Researcher: The target is a histidine kinase from Alphaproteobacteria, possibly a single domain of it: MIDWPRVTELREEVGAEDFEEVVEIFLEEVEEVISKLQDGDRSQLEQDLHFLKGSALNLGFDEFSELCLDGERKSAQGEADDVDVPAIITIFQTSKSAFLTGMSENF

The starting design is a 77-residue minibinder: QARELKRRLIRLVIIFVSFLFFLGIGHEPEEADEGHFDSFLRFVREEKGIDVTDPRRKEAIRHIFLIRLRRMRRLTQ

In silico complex, binder last:
């Protein structure tokens, strides 16, 4: 679910003093894009999924990043209607819950 | 206020770096990194009205920018 070594690496690179702020910013930006997709705005789906993929990789959300990558590929190939946006949103919410629980346990 | 500006700048770094990789130019050799940071500073000045003139803030944001760029390059290779 969460790649905790990768999360630990992020903390070491940005410093413990900035880590929580960087994580909060990542989550806020991801949630803004997720809300856009929930509202039905799919006009920039490839670009939006690319952003979600990159953020997911930084936060160690492995399953979320895989679904975002698959969706990005479909969008780039003109198959945006085949992207399973509900599954992407669901896996994000599951990943966020696991991440927040693990943050309190690991740090 | 200084913390709020730092937070805004970090958010813009994340967005800008993501966009560099979407355009396919984030994987250029490390020699291009300073040019990307110069482009970031121009972007925030011209599009967001933020002029980062304080040398200490500029250096702190530069450090965060380069870490993000290099981490993203590593994660997406």
């Amino acid at each position: 679910m969460i790649d905790w070594p990768r999360v630990t690496e992020l903390r070491e690179e940005v410093g413990a003093e900035d880590f929580e702020e960087v994580v909060e910013i990542f989550l806020e930006e991801v949630e803004e894009v997720i809300s856009k997709l929930q509202d039905g705005d799919r006009s920039q789906l490839e670009q939006d999924l690319h952003f979600l993929k990159g953020s997911a990789l930084n936060l160690g959300f492995d399953e979320f990043s895989e679904l975002c990558l698959d969706g990005e590929r479909k969008s780039a190939q003109g198959e945006a209607d085949d992207v399973d946006v509900p599954a992407i949103i669901t896996i994000f919410q599951t990943s966020k819950s696991a991440f927040l629980t693990g943050m309190s346990e690991n740090f | 206020q200084a913390r709020e500006l730092k937070r805004r700048l970090i958010r813009l770094v994340i967005i800008f770096v993501s966009f560099l990789f979407f355009l396919g130019i984030g994987h250029e050799p490390e020699e291009a990194d300073e040019g990307h940071f110069d482009s970031f500073l121009r972007f925030v000045r011209e599009e967001k009205g933020i002029d980062v003139t304080d040398p200490r803030r500029k250096e702190a944001i530069r450090h965060i920018f380069l870490i993000r760029l290099r981490r993203m390059r590593r994660l997406t290779q």

Where do they meet?

Modeller: Binder helices 1 and 3 lie against a helical target surface, where acidic Glu9, Glu13, Asp18, Glu24, Glu28 and Glu29 accompany nonpolar Val14, Val22, Ile25, Phe26 and Phe51. Every structure and outcome here is a computed prediction, untested by experiment.

Researcher: Binder Arg71 forms salt bridges with target Glu9 and Glu13, hydrogen-bonds to Arg6 and Asn58, and touches Leu10. Does R71E hurt or help binding?

Modeller: It is predicted to hurt. No reliable pose emerges, but the target's glutamates probably repel another negative charge.

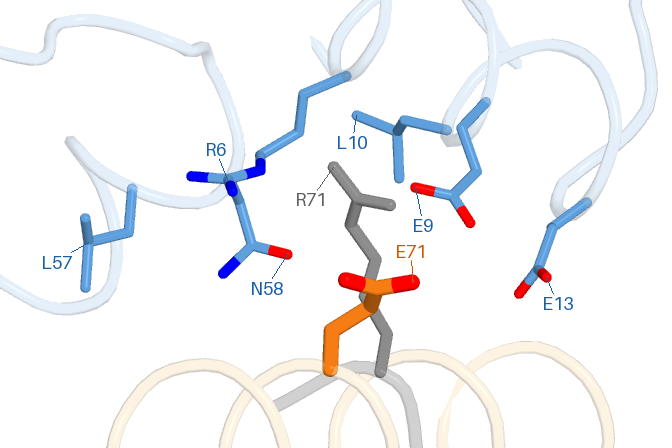
R71E is shown near target Glu9, Glu13 and Asn58, with the old side chain gray, the new orange and target residues blue. Throughout, dashed lines are the polar contacts of just the one model drawn; some don't hold up in repeat predictions, and the text doesn't count them.

Researcher: Binder Arg11 pairs with target Glu28 and Glu29, while binder Phe22 rests against target Glu46, Gln47 and His50. Does R11K/F22L damage the interface?

Modeller: Yes, predicted binding suffers greatly. The variant's placement is uncertain, and this pair cannot separate the two mutations' effects.

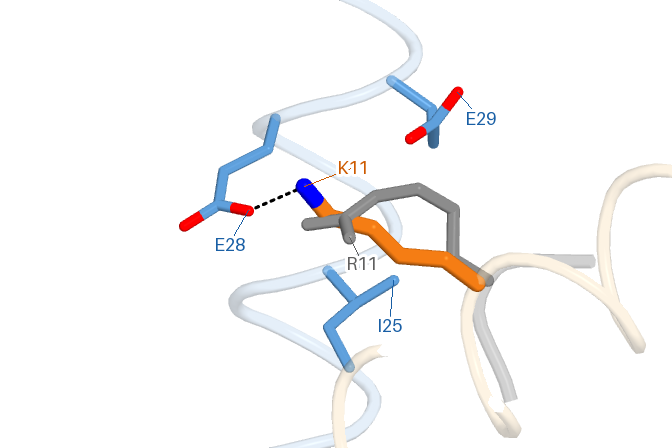
R11K is shown with target Ile25, Glu28 and Glu29.

Researcher: Is R71H, replacing the arginine that bridges target Glu9 and Glu13, bad news?

Modeller: Yes, modelled binding suffers. Its contacts are unresolved, but a shorter, mostly neutral histidine probably cannot maintain those bridges.

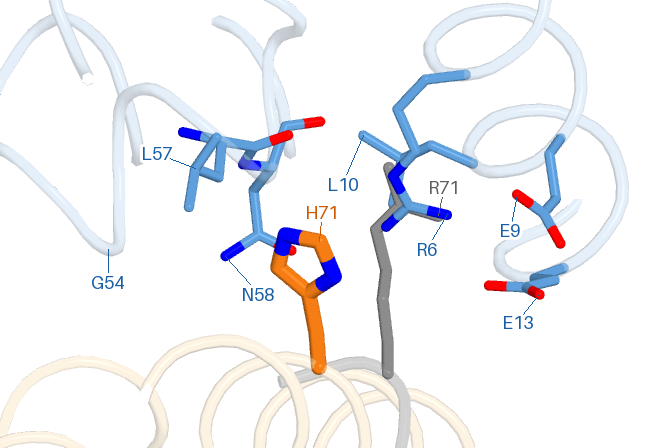
R71H appears beside target Glu9, Glu13 and Asn58.

Researcher: F22Y adds a hydroxyl to the ring lying against target Glu46, Gln47 and His50. Is binding lower or higher?

Modeller: Lower, by prediction, with no dependable pose. The hydroxyl may be awkward to accommodate there.

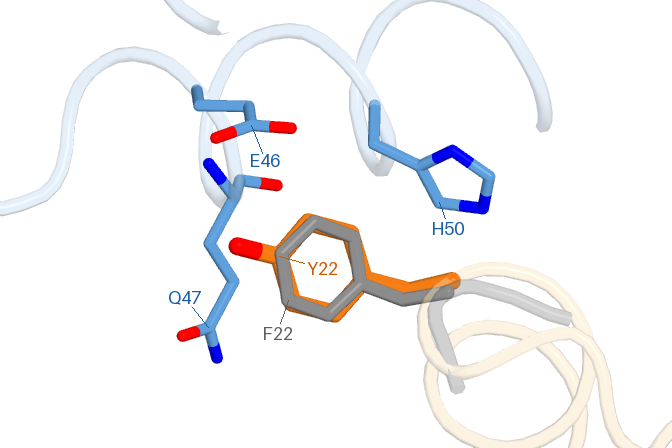
F22Y is overlaid on the earlier pose beside target Glu46, Gln47 and His50.

Researcher: Binder Arg7 bridges target Glu24 and Glu28, and binder Phe19 only grazes target Gln47. Would you expect R7H/F19Y to help engagement?

Modeller: No, it is expected to hinder it severely. Lost salt bridges could contribute, but the geometry is unsettled and either mutation could be responsible.

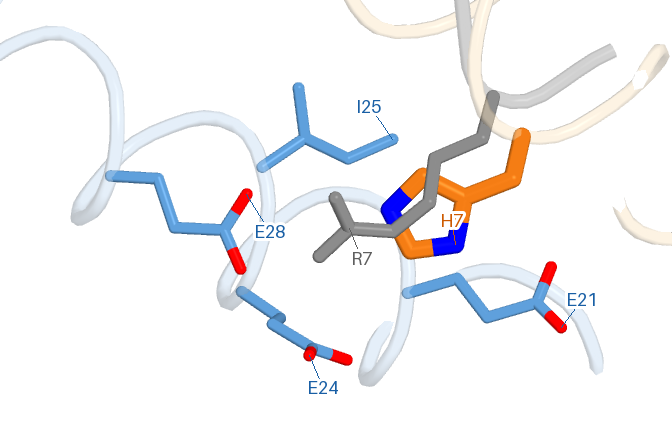
R7H is shown with target Glu21, Glu24, Ile25 and Glu28.

Researcher: Binder Ile10 contacts target Val22 and Ile25, and binder Ile67 contacts target Glu13 and Val14. Say whether I10N/I67Y hurts or helps.

Modeller: It hurts predicted binding badly, leaving no trustworthy pose. Polarity at position 10, bulk at 67, or both may spoil the nonpolar packing.

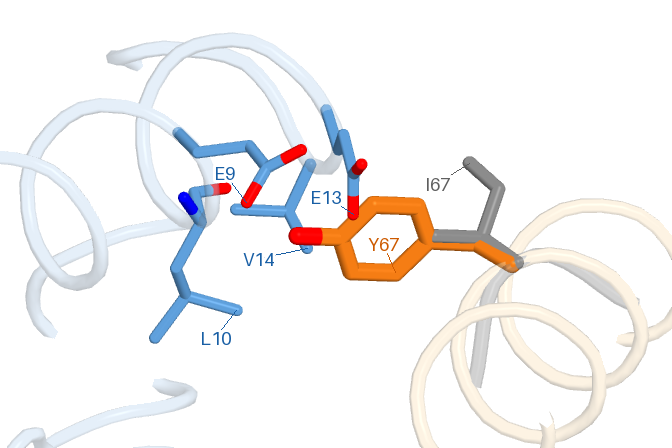
I67Y is overlaid on the earlier pose near target Glu13 and Val14.

Researcher: Binder Phe21 just brushes target His50, whereas binder Arg71 holds that network around target Glu9 and Glu13. Does F21L/R71K damage the interface?

Modeller: Yes, computed binding falls sharply, and the new contacts are uncertain. Lysine keeps the charge but may miss arginine's multiple hydrogen bonds, though F21L could also matter.

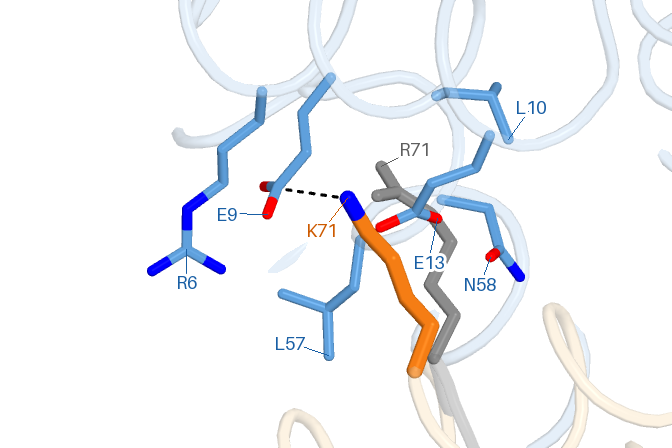
R71K appears with target Glu9, Glu13 and Asn58.

Researcher: Binder Phe19 hardly reaches target Gln47. Is F19I bad news?

Modeller: Yes, predicted binding suffers heavily, with no clear placement. Such a marginal contact doesn't explain the loss.

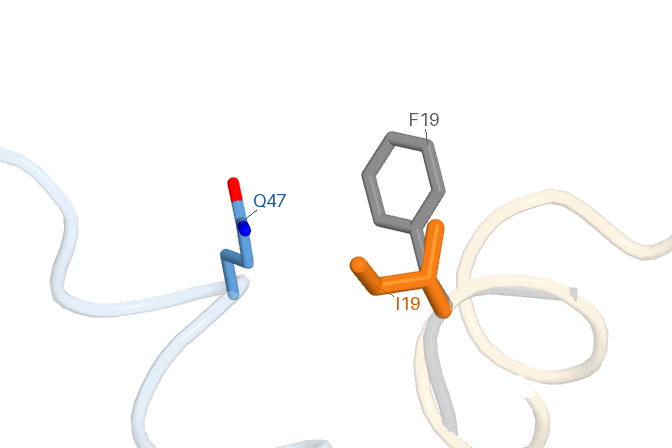
F19I is overlaid on the earlier pose beside target Gln47.

Researcher: Binder Ile15 makes only glancing contact with target Glu29. Is binding lower or higher after I15R?

Modeller: Much higher, by prediction, so this variant replaces the start as the incumbent. Arg15 forms salt bridges with target Glu29 and Glu32 and leans on Phe51, probably exploiting underused negative charge. Binder Phe19 also settles against target Gln47, while binder Arg11 leaves target Ile25.

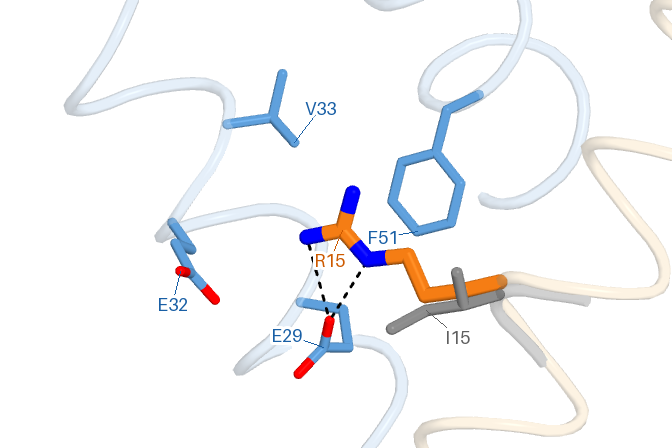
I15R is shown with target Glu29, Glu32 and Phe51.

Researcher: Would you expect F22G, removing the ring against target Glu46, Gln47 and His50, to help this incumbent?

Modeller: No, it is expected to hinder engagement greatly. The backbone hydrogen bond to target His50 survives, but the packing disappears, suggesting that the side chain supplies much of this position's value.

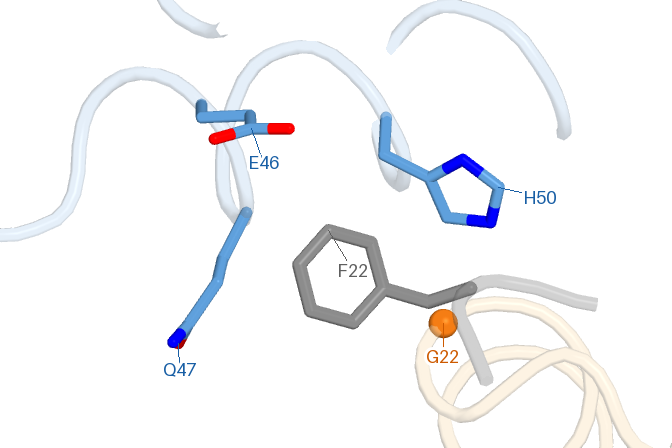
F22G appears beside target Glu46, Gln47 and His50.

Researcher: Binder Arg15 bridges target Glu29 and Glu32, and binder His63 has no consistent partner. Does R15E/H63N hurt or help?

Modeller: It hurts modelled binding. Binder Asn63 finds no partner either, and Glu15 sits close to target Glu29. Repulsion is a plausible cause, although it isn't isolated and binder Arg11 picks up target Glu32.

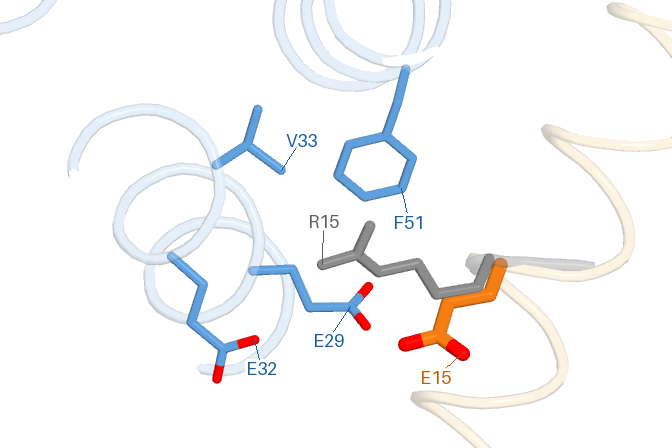
R15E is shown with target Glu29, Glu32 and Phe51.

Researcher: In the incumbent, binder Ile67 rests on target Glu13. Does I67V damage the interface?

Modeller: No, predicted binding benefits, and I67V joins I15R in the incumbent. Valine keeps that contact, binder His63 hydrogen-bonds to the backbone of target Glu13, and binder Ile10 meets target Val22, though binder Phe19 loses its packing. The smaller side chain may let the helix seat better.

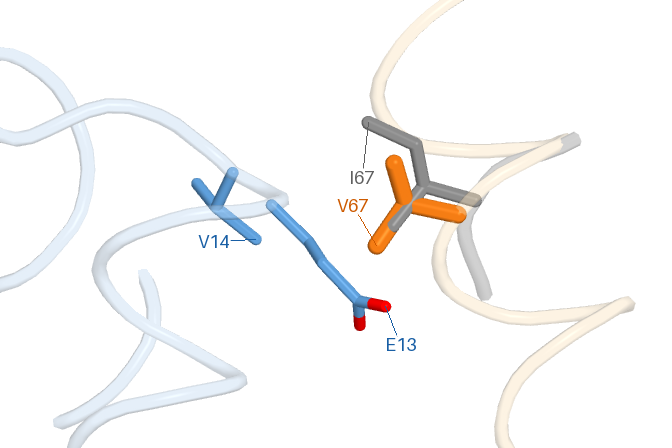
I67V appears with target Glu13 and Val14.

Researcher: Is V67T, at that same contact with target Glu13, bad news?

Modeller: Yes, computed binding suffers. Threonine still touches target Glu13 and resembles valine in shape, so the cost probably comes from partly burying a hydroxyl.

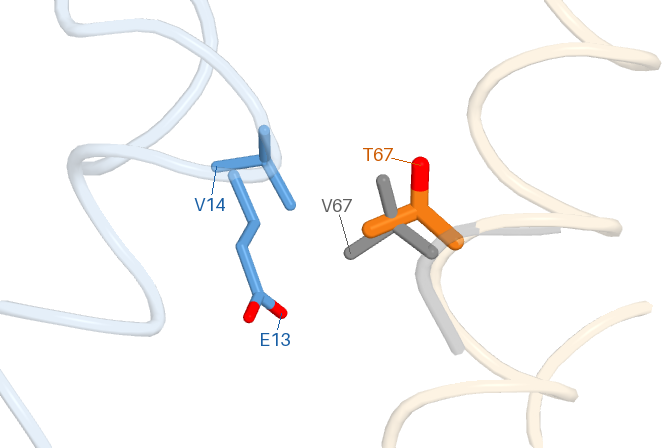
V67T is shown beside target Glu13 and Val14.

Researcher: Binder Ser18 has a backbone hydrogen bond with target His50 and touches Phe51. Is binding lower or higher after S18L?

Modeller: Far lower, as modelled. Leucine contacts target Phe51 and Gly54, but that hydrogen bond goes, and binder Ile10 and Ile14 lose target Val22 and Phe51, respectively. Its branched shape may disturb how helix 1 sits.

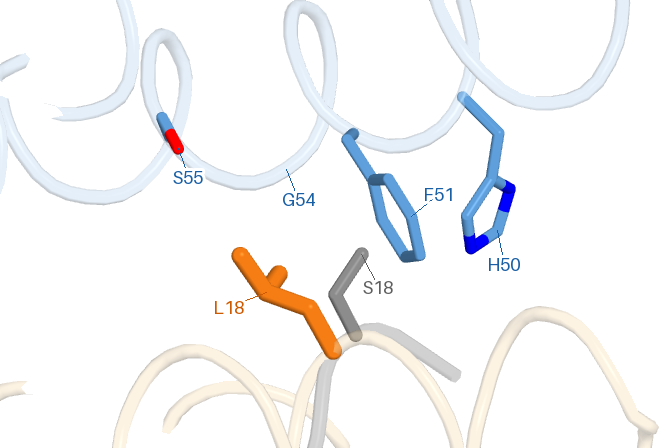
S18L appears with target His50, Phe51 and Gly54.

Researcher: Binder Arg15 pairs with target Glu29 and Glu32, and binder Arg68 lies against target Phe26. Would you expect R15H/R68L to help?

Modeller: Yes, it is predicted to help greatly, and both mutations enter the incumbent. Binder His15 hydrogen-bonds to target Glu29 and contacts Phe51. Binder Leu68 stays against target Phe26, and binder Val67 gains target Val14. Leucine plausibly suits an aromatic neighbour better, while histidine preserves a polar link, but neither earns separate credit.

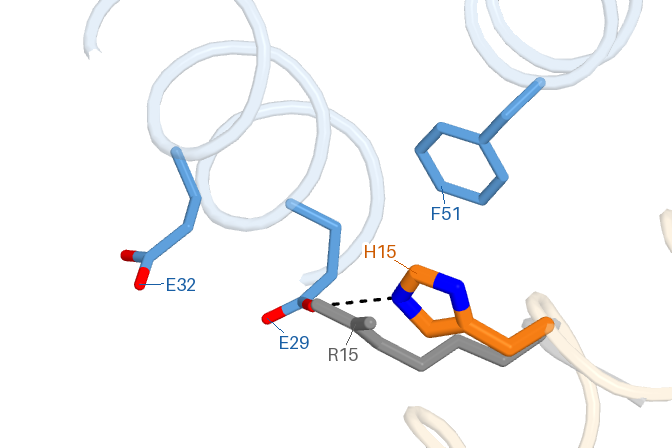
R15H is shown with target Glu29, Glu32 and Phe51.

Researcher: Binder Met72 covers target Gly54. Say whether M72Q hurts or helps.

Modeller: Neither, by prediction, so the incumbent stays. Glutamine keeps that contact and hydrogen-bonds to target Asn58, perhaps just repaying the cost of shedding water.

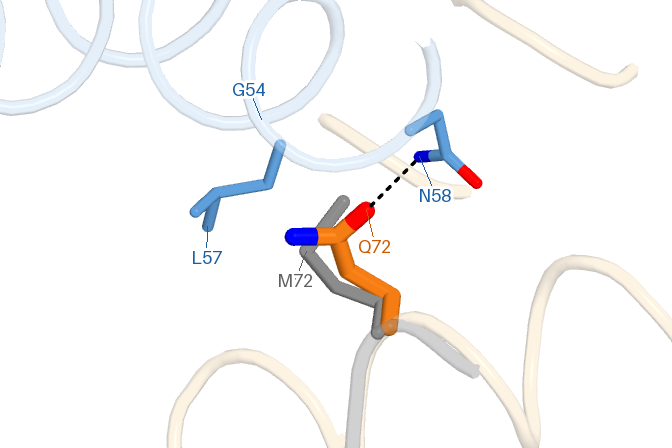
M72Q appears beside target Gly54, Leu57 and Asn58.

Researcher: Binder Lys6 pairs with target Asp18, and binder His63 hydrogen-bonds to the backbone of target Glu13 and Val14. Does K6M/H63F damage the interface?

Modeller: No, modelled binding holds, and the incumbent is unchanged. Binder Met6 lacks a steady partner, while Phe63 rests on target Val14. The lost polar contacts may be dispensable or offset by packing.

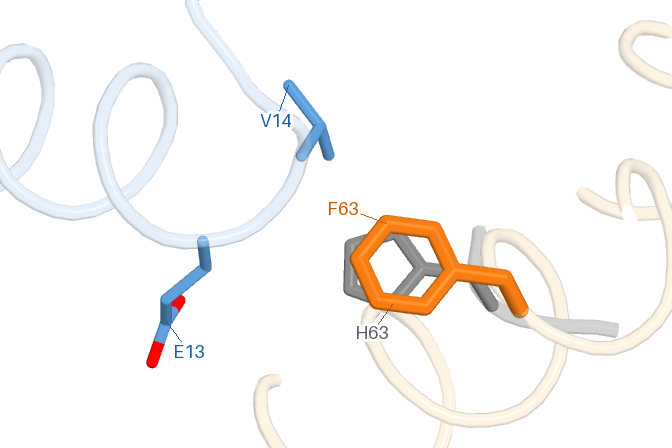
H63F is shown with target Glu13 and Val14.

Researcher: Binder Ser18 meets target His50 and Phe51, and binder Ile64 touches target Asp18. Is S18M/I64L bad news?

Modeller: No, the prediction is neutral, and neither mutation is kept. Binder Met18 retains the backbone bond with target His50 and contacts Phe26, Phe51 and Gly54, while binder Leu64 shifts to target Val14. Flexible methionine may fit position 18 better than leucine, though the accompanying mutation and changed background cloud that comparison.

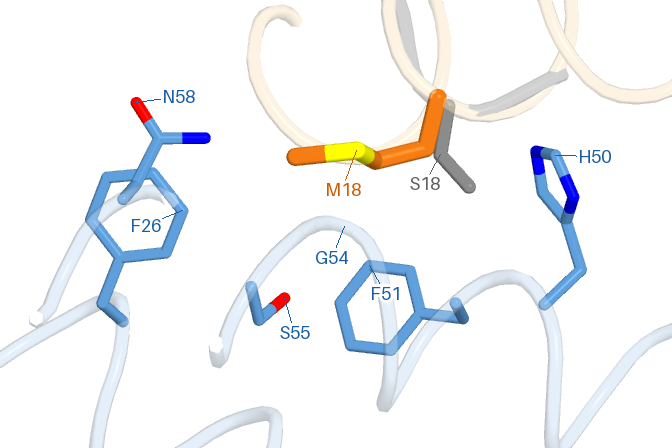
S18M appears with target Phe26, His50, Phe51 and Gly54.

Researcher: Binder Phe22 still lies against target Glu46, Gln47 and His50. Is binding lower or higher after F22L alone?

Modeller: Neither; predicted binding is essentially the same, so Phe22 stays. Leucine keeps both the packing and the backbone bond with target His50, which apparently suffice. That casts suspicion on R11K in the earlier pair, although the background differs.

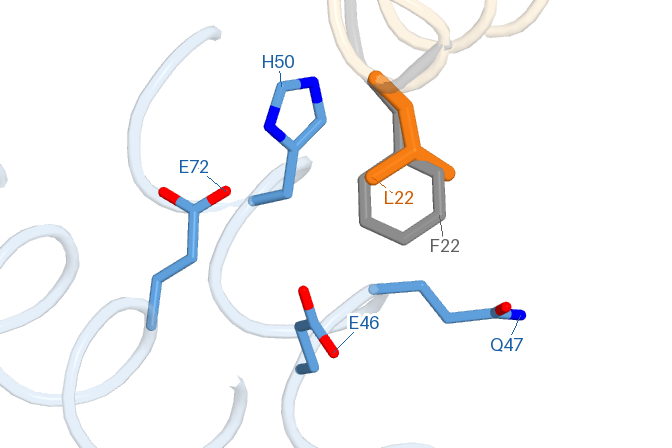
F22L is shown beside target Glu46, Gln47 and His50.

Researcher: Which design ranks best overall?

Modeller: The one carrying I15H/I67V/R68L, which ranks far above the start and has a confidently predicted interface: QARELKRRLIRLVIHFVSFLFFLGIGHEPEEADEGHFDSFLRFVREEKGIDVTDPRRKEAIRHIFLVLLRRMRRLTQ

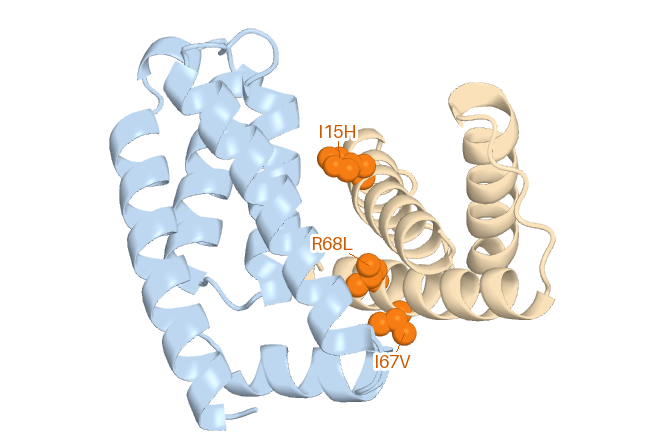
The final complex shows the target in pale blue and the binder in pale orange, with side chains that differ from the start as orange spheres.

Researcher: What does this target want from a binder?

Modeller: The predictions favor arginines at binder positions 7, 11, 71 and 74 facing the target's glutamates, with the most direct evidence at 71. They accompany nonpolar packing from binder Ile10, Ile14, a compact Val67 and Leu68. Position 15 does best with a hydrogen-bond donor for target Glu29, and 22 with phenylalanine or leucine against target His50. Serine suits 18, where methionine also appears tolerable.

On the binder, the predictions disfavor glutamate facing the acidic patches, histidine at 71, threonine at 67, leucine at 18, and glycine or tyrosine at 22. They also favor keeping binder Phe19, even though it scarcely touches the target.